# Reading an Interface Residue by Residue: A Nanobody on a Phage Coil-Containing Protein

## The site and the starting binder

One leucine on a loop of the target sits at the center of this interface. The starting binder reaches it from several directions at once: from CDR1, from CDR3 and from the framework. A small nonpolar side chain in such an exposed place is a natural anchor, and the residues around it set the terms for everything nearby.

The target is a coil-containing protein from unclassified Caudoviricetes, the tailed bacteriophages, and the sequence shown may be one domain of it. The binder is a nanobody, a single antibody domain with three variable loops, CDR1 to CDR3. Every structure and every outcome described here is computed, not measured, so whether any of these designs binds in reality is unknown.

Target sequence: MNKKRVQQRLLQGLESEEKIDILISMTSIRGEAKLRYLKRHYVNGWSREHIKASGMDMSNFDSADKILNTVADKYTRLCELEGLVKKSVK

Starting binder sequence: QVQLQESGGGLVQAGDSLRLSCAASGRTSGIEKMGWFRQAPGKEREFVAASRYGNIYGDSVKGRFTISRNNAKNTVYLQMNSLKPEDTAVYYCVARALGSGPNTGLEYDVFYWGQGTQVTVSS

The two are predicted to dock like this:
Amino acid sequence: MNKKRVQQRLLQGLESEEKIDILISMTSIRGEAKLRYLKRHYVNGWSREHIKASGMDMSNFDSADKILNTVADKYTRLCELEGLVKKSVK
Amino acid sequence: QVQLQESGGGLVQAGDSLRLSCAASGRTSGIEKMGWFRQAPGKEREFVAASRYGNIYGDSVKGRFTISRNNAKNTVYLQMNSLKPEDTAVYYCVARALGSGPNTGLEYDVFYWGQGTQVTVSS
Repeated sequence: MNKKRVQQRLLQGLESEEKIDILISMTSIRGEAKLRYLKRHYVNGWSREHIKASGMDMSNFDSADKILNTVADKYTRLCELEGLVKKSVK
Repeated sequence: QVQLQESGGGLVQAGDSLRLSCAASGRTSGIEKMGWFRQAPGKEREFVAASRYGNIYGDSVKGRFTISRNNAKNTVYLQMNSLKPEDTAVYYCVARALGSGPNTGLEYDVFYWGQGTQVTVSS
């Protein structure tokens, strides 16, 4: 089986700003609001509901979030292949 | 390399308090951040709280829950006050740690999860 599904590799409230900045830099995500609310979610623990209530277009947020998680998944998979982390079995 | 063991869950009534504990063992020197998630049946996992330079809380628990940490014991606590039936869930401890590759010495993020402890709040 050669298809691989994108796995959620980022944890709300548990990420560092530095990691998120680096991952963002590997994407074409632009727009101050999208970048700000991605950090609010992953670094500061804001829920999607809180972000929506703050005026963010959630379709745009979810599209950016998907891109960010794709890059995060690829980063983790590269680390697994190079022996930097153990393969995820669950 | 890090094992997490939660304790303190149980059955309580609405308005009660509970205190959860999560003890980390193994190679704990690399642990940067610890926190809690919860998952109710049929729902997605929800962020509850994290402890680092300051404490961070999910919107649904802010003001009712308090996270604290004893670094000497590598233990994190979740004080849950004014519990509601909607707080019913399995509560998971999580640790973000820097690991080193077996052959490289490079540091990288690793997440460790506990087995979970059930909290049930009845009216």

Residues are numbered sequentially along each chain as shown, not by an antibody numbering scheme.

The central leucine is the target's L14. Around it the binder places K33 from CDR1, F37 and F47 from the framework, and V94 and R96 from CDR3. K33 also hydrogen-bonds to the backbone of the target's G13, and R96 hydrogen-bonds to S16. On one side, the binder's F111 and W113 pack on L11, and D109 forms a salt bridge with K19 while lying uncomfortably near E15, another acid. On the other side, T104, L106 and Y108 pack on L84. CDR2 adds I56 against N44 and D59 bonded to S47.

Each trial below changes one binder residue in the reference, meaning the best design so far. A variant predicted to be better becomes the new reference; otherwise the reference stays. Before reading each outcome, try to guess it from the residue's surroundings.

## CDR3 near L84

Trial 1 makes the substitution T104S. As a result of T104S, predicted affinity toward the target is neither gained nor lost, and the reference stays as it is. In the reference, T104 packs on the target's L84. The serine makes no steady contact with the target, while the binder's K33 picks up a hydrogen bond to the backbone of V43. Serine is threonine without a methyl group, so the lost packing is small, which may be why little changes.

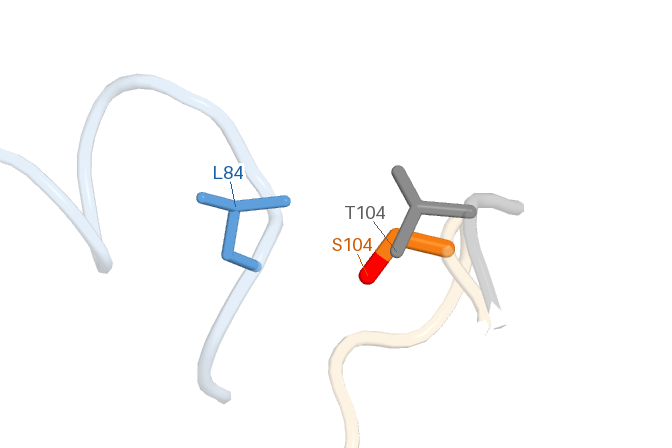
Close-up of T104S near the target's L84, with the old side chain in gray, the new one in orange and the target's residue in blue. Throughout, dashed lines are the polar contacts of just the one model drawn; the text goes by what most predictions agree on, which may be fewer bonds.

Trial 2 makes the substitution G99L. Where G99L is made, this binder's predicted affinity climbs by a large margin, and the variant becomes the reference. G99 has no side chain and no steady contact with the target. L99 packs on L84, a nonpolar partner for a nonpolar side chain, and this new contact probably contributes to the gain. It cannot be given all the credit, because the whole pose shifts. P102 and N103 now pack on the target's E82, and the backbone of N103 hydrogen-bonds to it. In exchange, R96 loses its contacts with L14 and S16, and L106 leaves L84.

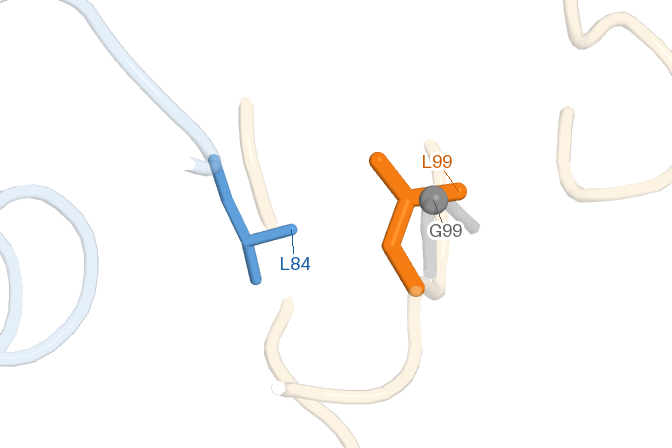
Close-up of G99L, with the target's L84 drawn.

## CDR3 beside L11, L14, E15 and K19

Trial 3 makes the substitution F111V. F111V is predicted to be favorable for binding, and it is carried forward. In the reference, F111 packs on the target's L11, L14 and E15. V111 keeps only L11. Elsewhere, R96 returns to L14 and Y112 packs on L84, though F47 moves off L14. The substituted residue itself touches less of the target, so its own contacts do not explain the gain. One possible reading is that the smaller valine leaves more room for its neighbors while still offering L11 a nonpolar surface.

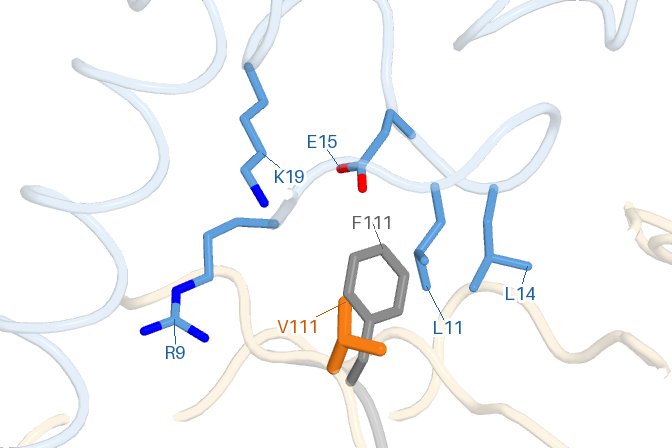
Close-up of F111V, with the target's R9, L11, L14, E15 and K19 drawn.

Trial 4 makes the substitution R96S. On this prediction, R96S would make binding stronger, and the variant becomes the reference. R96 is well engaged beforehand: it hydrogen-bonds to the backbone of L14 and packs on L14, E15 and S16. S96 merely grazes L14. The surroundings rearrange, however. K33 gains a hydrogen bond to the backbone of E15, and D109 hydrogen-bonds to S16, bonds through its backbone to K19, and no longer lies close to the like-charged E15. The short serine may leave space for these contacts, but that is an inference from a single variant.

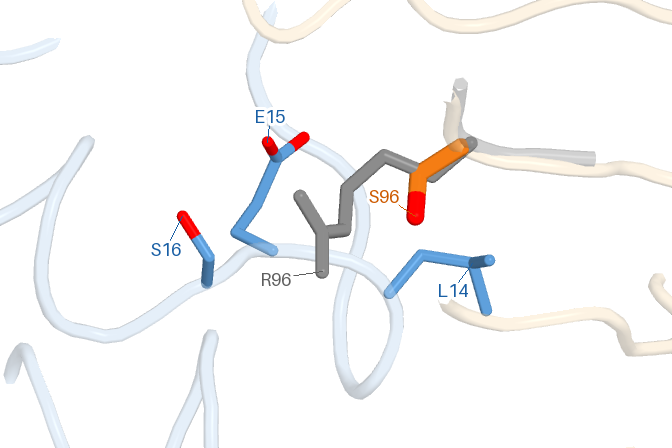
Close-up of R96S, with the target's L14, E15 and S16 drawn.

Trial 5 makes the substitution D109L. Once the D109L variant is adopted, the binder is predicted to bind the target more loosely, so the reference is kept. D109 hydrogen-bonds to S16, packs on K19, and bonds through its backbone to K19 and Y75. L109 still packs on K19 and keeps the backbone bond to Y75, but the bonds to S16 and to K19 are gone. Leucine's nonpolar side chain cannot replace the polar link to S16, which may account for part of the loss.

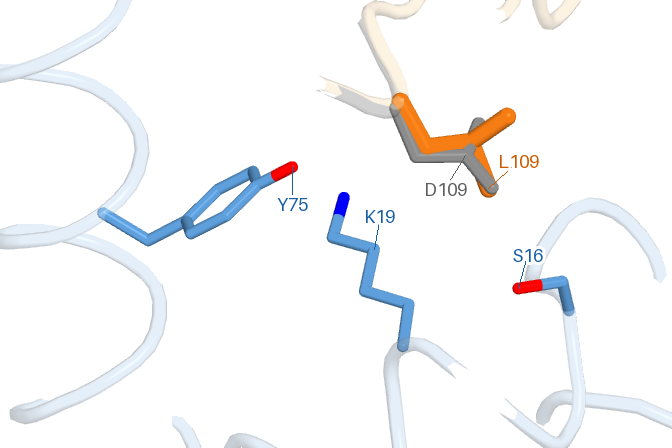
Close-up of D109L, with the target's S16, K19 and Y75 drawn.

Trial 6 makes the substitution V111E. The interaction between the target and the V111E variant suffers, according to the prediction, and the reference is unchanged. V111 packs on the target's L11. E111 keeps that contact and adds a salt bridge with K19, which looks attractive on paper. It also brings a negative charge close to E15, which is negative too. The likely reading is that this repulsion, together with placing a charged group beside L11, outweighs the salt bridge.

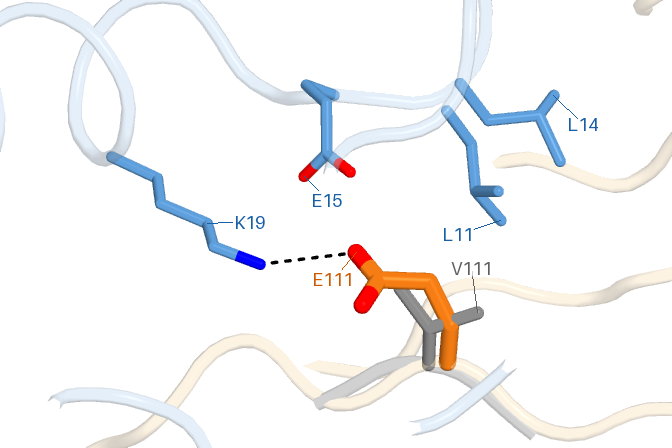
Close-up of V111E, with the target's L11, L14, E15 and K19 drawn.

## CDR3 from C79 to E82 and L84

Trial 7 makes the substitution V110D. As a result of V110D, predicted affinity toward the target is lost, and heavily; the design is not carried forward. V110 packs on C79, L84 and V85, a largely nonpolar patch of the target. For D110, the model does not settle on a reliable placement, so no new contacts can be read with trust. The change in chemistry is still clear: a charged side chain replaces a nonpolar one where the neighbors are mostly nonpolar, and that mismatch probably drives the loss.

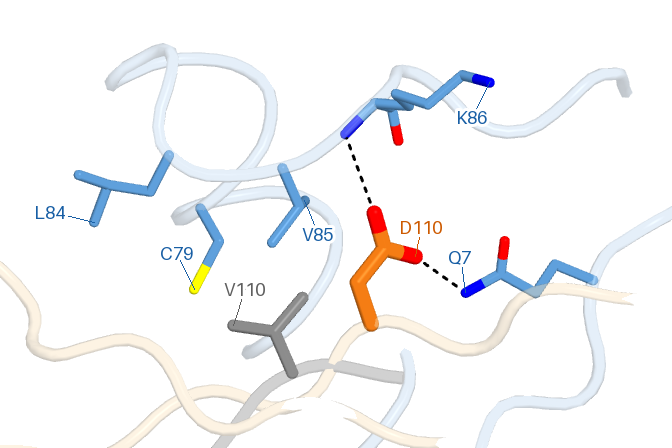
Close-up of V110D, with the target's Q7, C79, L84, V85 and K86 drawn.

Trial 8 returns to position 109 with the substitution D109Y. Where D109Y is made, this binder's affinity is preserved, as far as the model can tell, and the reference stays. Like L109, Y109 loses the hydrogen bond to S16 and the backbone bond to K19 while retaining the backbone bond to Y75. Unlike L109, it packs on Y75 as well as K19. S96 also gains a hydrogen bond to the backbone of L14, while N103 stops packing on E82. Losing the S16 bond is therefore not enough by itself to weaken the prediction; the aromatic ring's added contact with Y75 may compensate.

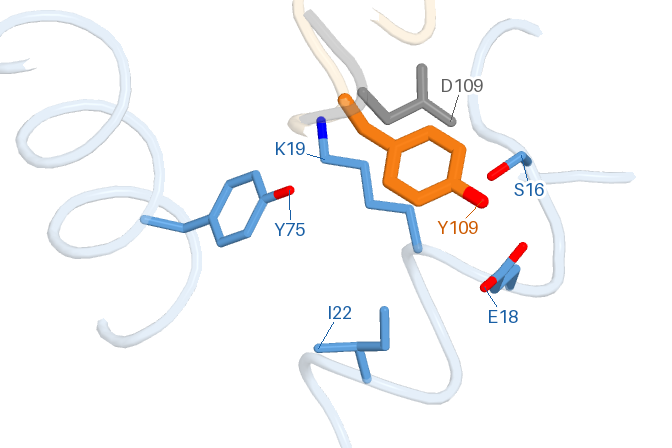
Close-up of D109Y, with the target's S16, E18, K19, I22 and Y75 drawn.

Trial 9 makes the substitution L99S. L99S is predicted to be strongly unfavorable for binding, so L99 remains in the reference. L99 packs on L84; S99 makes no steady contact with the target. The effects spread beyond this spot. K33 loses its hydrogen bonds to the backbone of E15 and V43, and D109 gives up S16 and ends up near E15 again. D59 gains packing and a hydrogen bond with H50, which evidently does not make up the difference. Serine is too small and polar to replace leucine against L84, a reading that agrees with the gain seen when G99 became leucine.

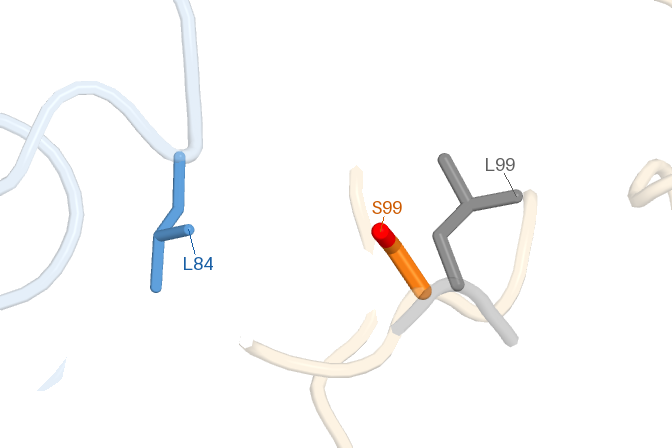
Close-up of L99S, with the target's L84 drawn.

Trial 10 makes the substitution N103V. On this prediction, N103V would make binding no different, and the reference stands. N103 packs on E82 and hydrogen-bonds to it through its backbone. V103 does both as well, and T104 and Y108 each gain a hydrogen bond to E82. Because the bond at 103 comes from the backbone, it can survive a change of side chain, which probably explains the tolerance.

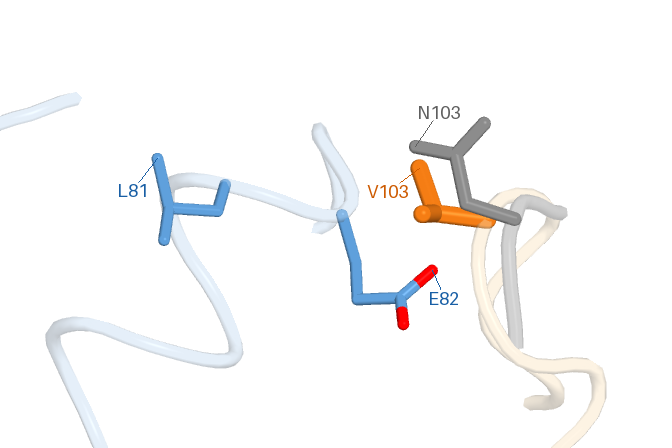
Close-up of N103V, with the target's L81 and E82 drawn.

Trial 11 makes the substitution S100F. Once the S100F variant is adopted, the binder is expected to bind the target as before, and the reference is not replaced. S100 only brushes L84, and so does F100, despite its much larger aromatic ring. N103 loses its packing on E82. Added bulk appears to bring nothing here because it finds no new surface on the target.

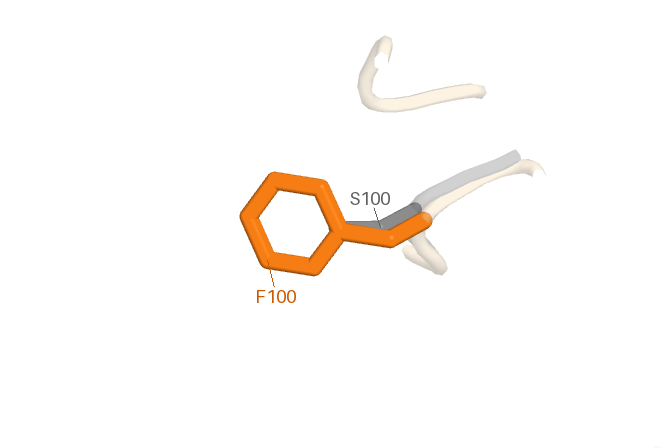
Close-up of S100F, with no target residue close enough to be drawn.

Trial 12 makes the substitution S100H at the same position. The interaction between the target and the S100H variant is unaffected in the prediction, and again the reference remains. H100 has the same marginal contact with L84 as S100. A polar ring fares no differently from the nonpolar one, which suggests that this position sits at the margin of the interface.

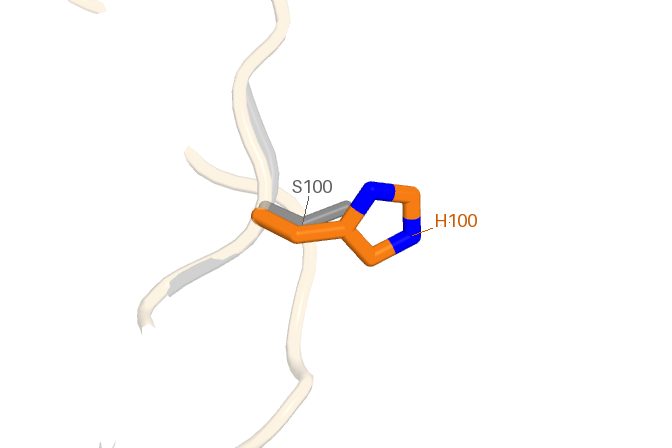
Close-up of S100H, with no target residue close enough to be drawn.

## Across CDR3, from L11 to E82

Trial 13 makes the substitution V111P. As a result of V111P, predicted affinity toward the target is lost, and V111 stays in the reference. Valine packs on L11; proline has only glancing contact with L11 and V85. D109 also comes close to E15, setting two negative charges near each other. Proline is nonpolar too, so polarity does not explain this result. The weaker hold on L11 and the renewed repulsion are the more likely causes.

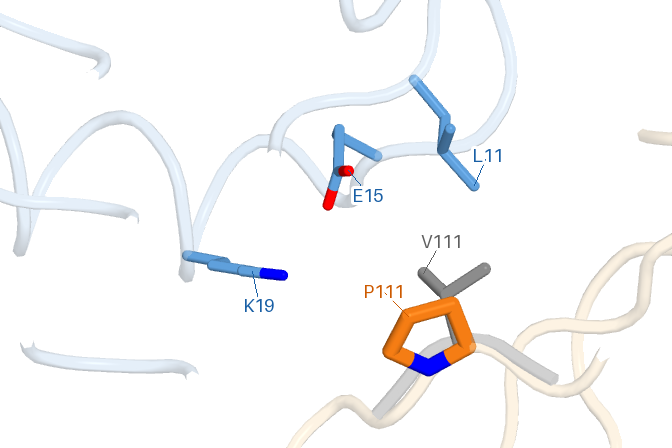
Close-up of V111P, with the target's L11, E15 and K19 drawn.

Trial 14 makes the substitution N103Q. Where N103Q is made, this binder's affinity is preserved in the prediction, and the reference does not change. Q103 keeps both the packing on E82 and the backbone hydrogen bond to it. As with valine, T104 and Y108 each gain a hydrogen bond to E82. Glutamine is a slightly longer relative of asparagine with the same polar group, so a small effect is unsurprising.

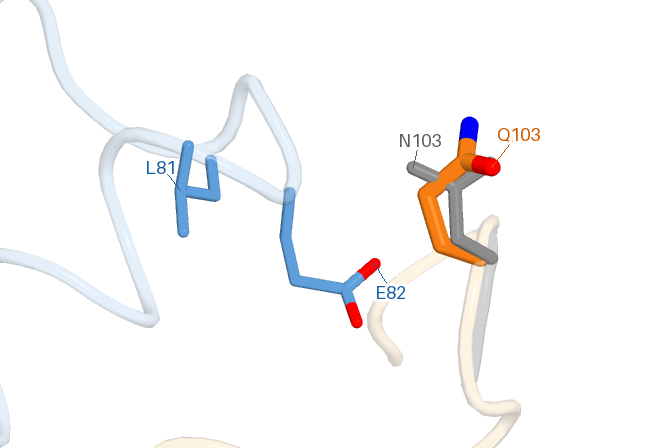
Close-up of N103Q, with the target's L81 and E82 drawn.

Trial 15 makes the substitution G101N. G101N is predicted to be highly unfavorable for binding, and the reference is retained. G101 lies lightly against E82 and L84, while N101 touches only E82, also lightly. The larger change is in the pose, which shifts. K33 trades its hydrogen bonds to the backbone of G13, E15 and V43 for one to the backbone of L14, and D59 turns to H50. Glycine has no side chain, so a likely reason is that the added bulk does not fit here.

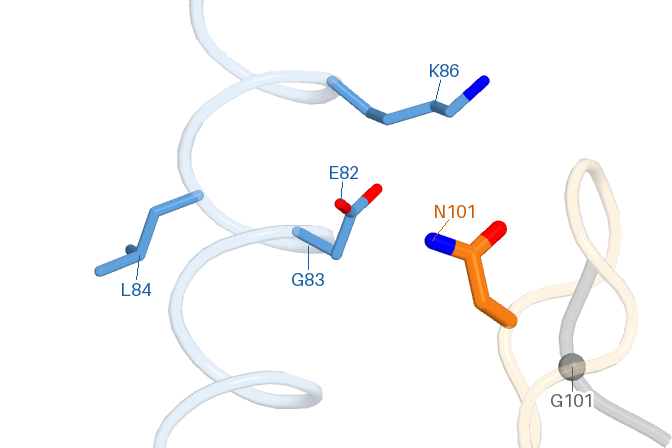
Close-up of G101N, with the target's E82, G83, L84 and K86 drawn.

Trial 16 makes the substitution N103K. On this prediction, N103K would make binding no different, and the reference is kept. K103 gains the most contacts of the substitutions tried at this position: it packs on L81 as well as E82, hydrogen-bonds to the backbone of L81, and keeps its own backbone bond to E82. T104 and Y108 again bond to E82. The positive charge near an acid looks promising, yet no gain is predicted, and the contacts do not show why.

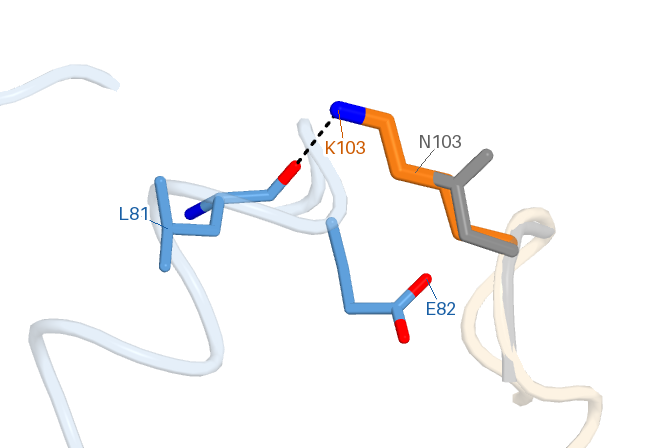
Close-up of N103K, with the target's L81 and E82 drawn.

## CDR2, the CDR3 glycine and CDR1

Trial 17 makes the substitution I56D. Once the I56D variant is adopted, the binder is predicted to bind the target as before, so the reference stays. I56 packs on N44 and G45; D56 keeps N44 and loses G45. Nearby, the binder's R52 forms a salt bridge with the target's E18. That new pairing of opposite charges may offset the lost packing.

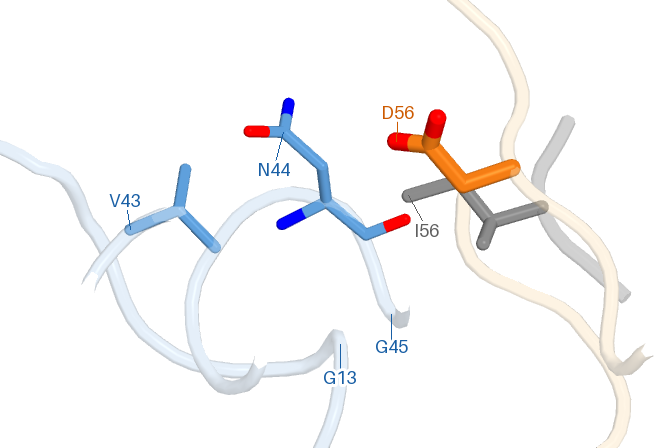
Close-up of I56D, with the target's G13, V43, N44 and G45 drawn.

Trial 18 makes the substitution G101Y. The interaction between the target and the G101Y variant suffers badly in the prediction, and G101 is kept. Y101 makes contacts of its own, hydrogen-bonding to Y75 and packing on L84. But the pose shifts, L99 loses L84, P102 leaves E82, and N103 loses its backbone bond to E82. D109 also lies near E15 again. As with asparagine, the likely problem is a side chain where the reference has none.

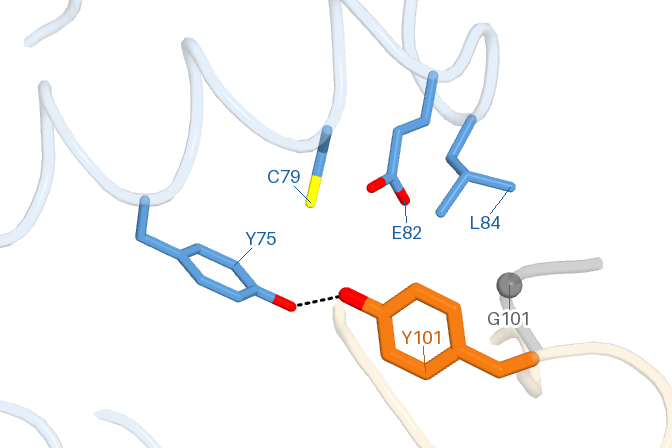
Close-up of G101Y, with the target's Y75, C79, E82 and L84 drawn.

Trial 19 makes the substitution K33R. As a result of K33R, predicted affinity toward the target is neither gained nor lost, and the reference stands. K33 hydrogen-bonds to the backbone of G13, E15 and V43 and packs on L14. R33 keeps only the packing, and D109 comes close to E15. Arginine preserves the positive charge, but the contacts alone do not explain why so many lost bonds cost nothing in the prediction.

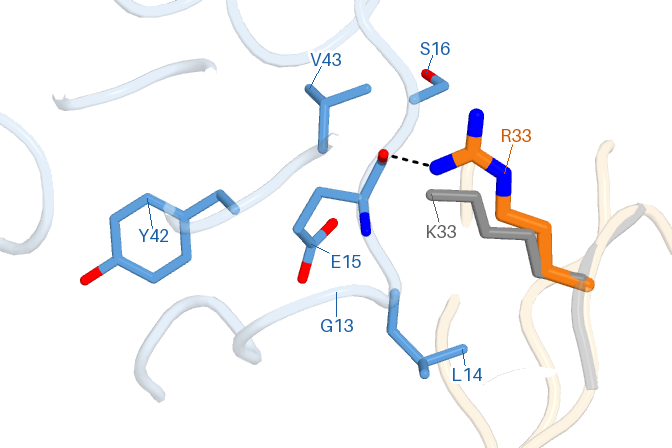
Close-up of K33R, with the target's G13, L14, E15, S16, Y42 and V43 drawn.

## The whole interface

The overall best design is the reference left by trial 4. It carries G99L, F111V and R96S, and it is predicted to bind far better than the starting binder.

Final binder sequence: QVQLQESGGGLVQAGDSLRLSCAASGRTSGIEKMGWFRQAPGKEREFVAASRYGNIYGDSVKGRFTISRNNAKNTVYLQMNSLKPEDTAVYYCVASALLSGPNTGLEYDVVYWGQGTQVTVSS

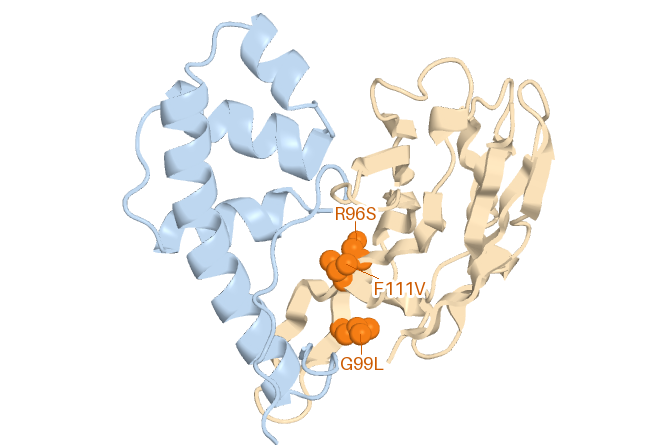
The whole final complex, with the target in pale blue, the binder in pale orange, and the side chains that differ from the start shown as orange spheres.

## What this target wants from a binder

The predictions favor a nonpolar core in CDR3. Position 99 wants a side chain like leucine against L84: gaining it helps greatly, and replacing it with serine hurts greatly, although the original gain came with a shift in pose. Position 110 favors a nonpolar residue such as valine against C79, L84 and V85, and a negative charge there is best avoided. Position 111 favors compact valine against L11. Phenylalanine, glutamate and proline all rank lower there, so neither greater bulk nor nonpolar character alone is the answer.

Position 101 favors glycine, since both larger residues tried there do serious predicted harm. Position 96 favors serine over arginine, even though arginine makes more contacts, a reminder that counting contacts is not the same as predicting affinity. At 109, aspartate and tyrosine serve equally well and leucine does worse. Near E15, extra negative charge deserves caution, though closeness to that acid does not always carry a predicted cost.

Other positions are forgiving. The backbone at 103 holds E82 whether the side chain is asparagine, valine, glutamine or lysine. Position 100 tolerates serine, phenylalanine or histidine, 104 tolerates threonine or serine, 56 tolerates isoleucine or aspartate, and 33 tolerates lysine or arginine. These are poor places to expect large gains from similar changes.

F37, F47 and V94 surround L14, and W113 packs on L11. No trial changes them, so their importance is inferred from contacts alone. Keeping them is the cautious choice.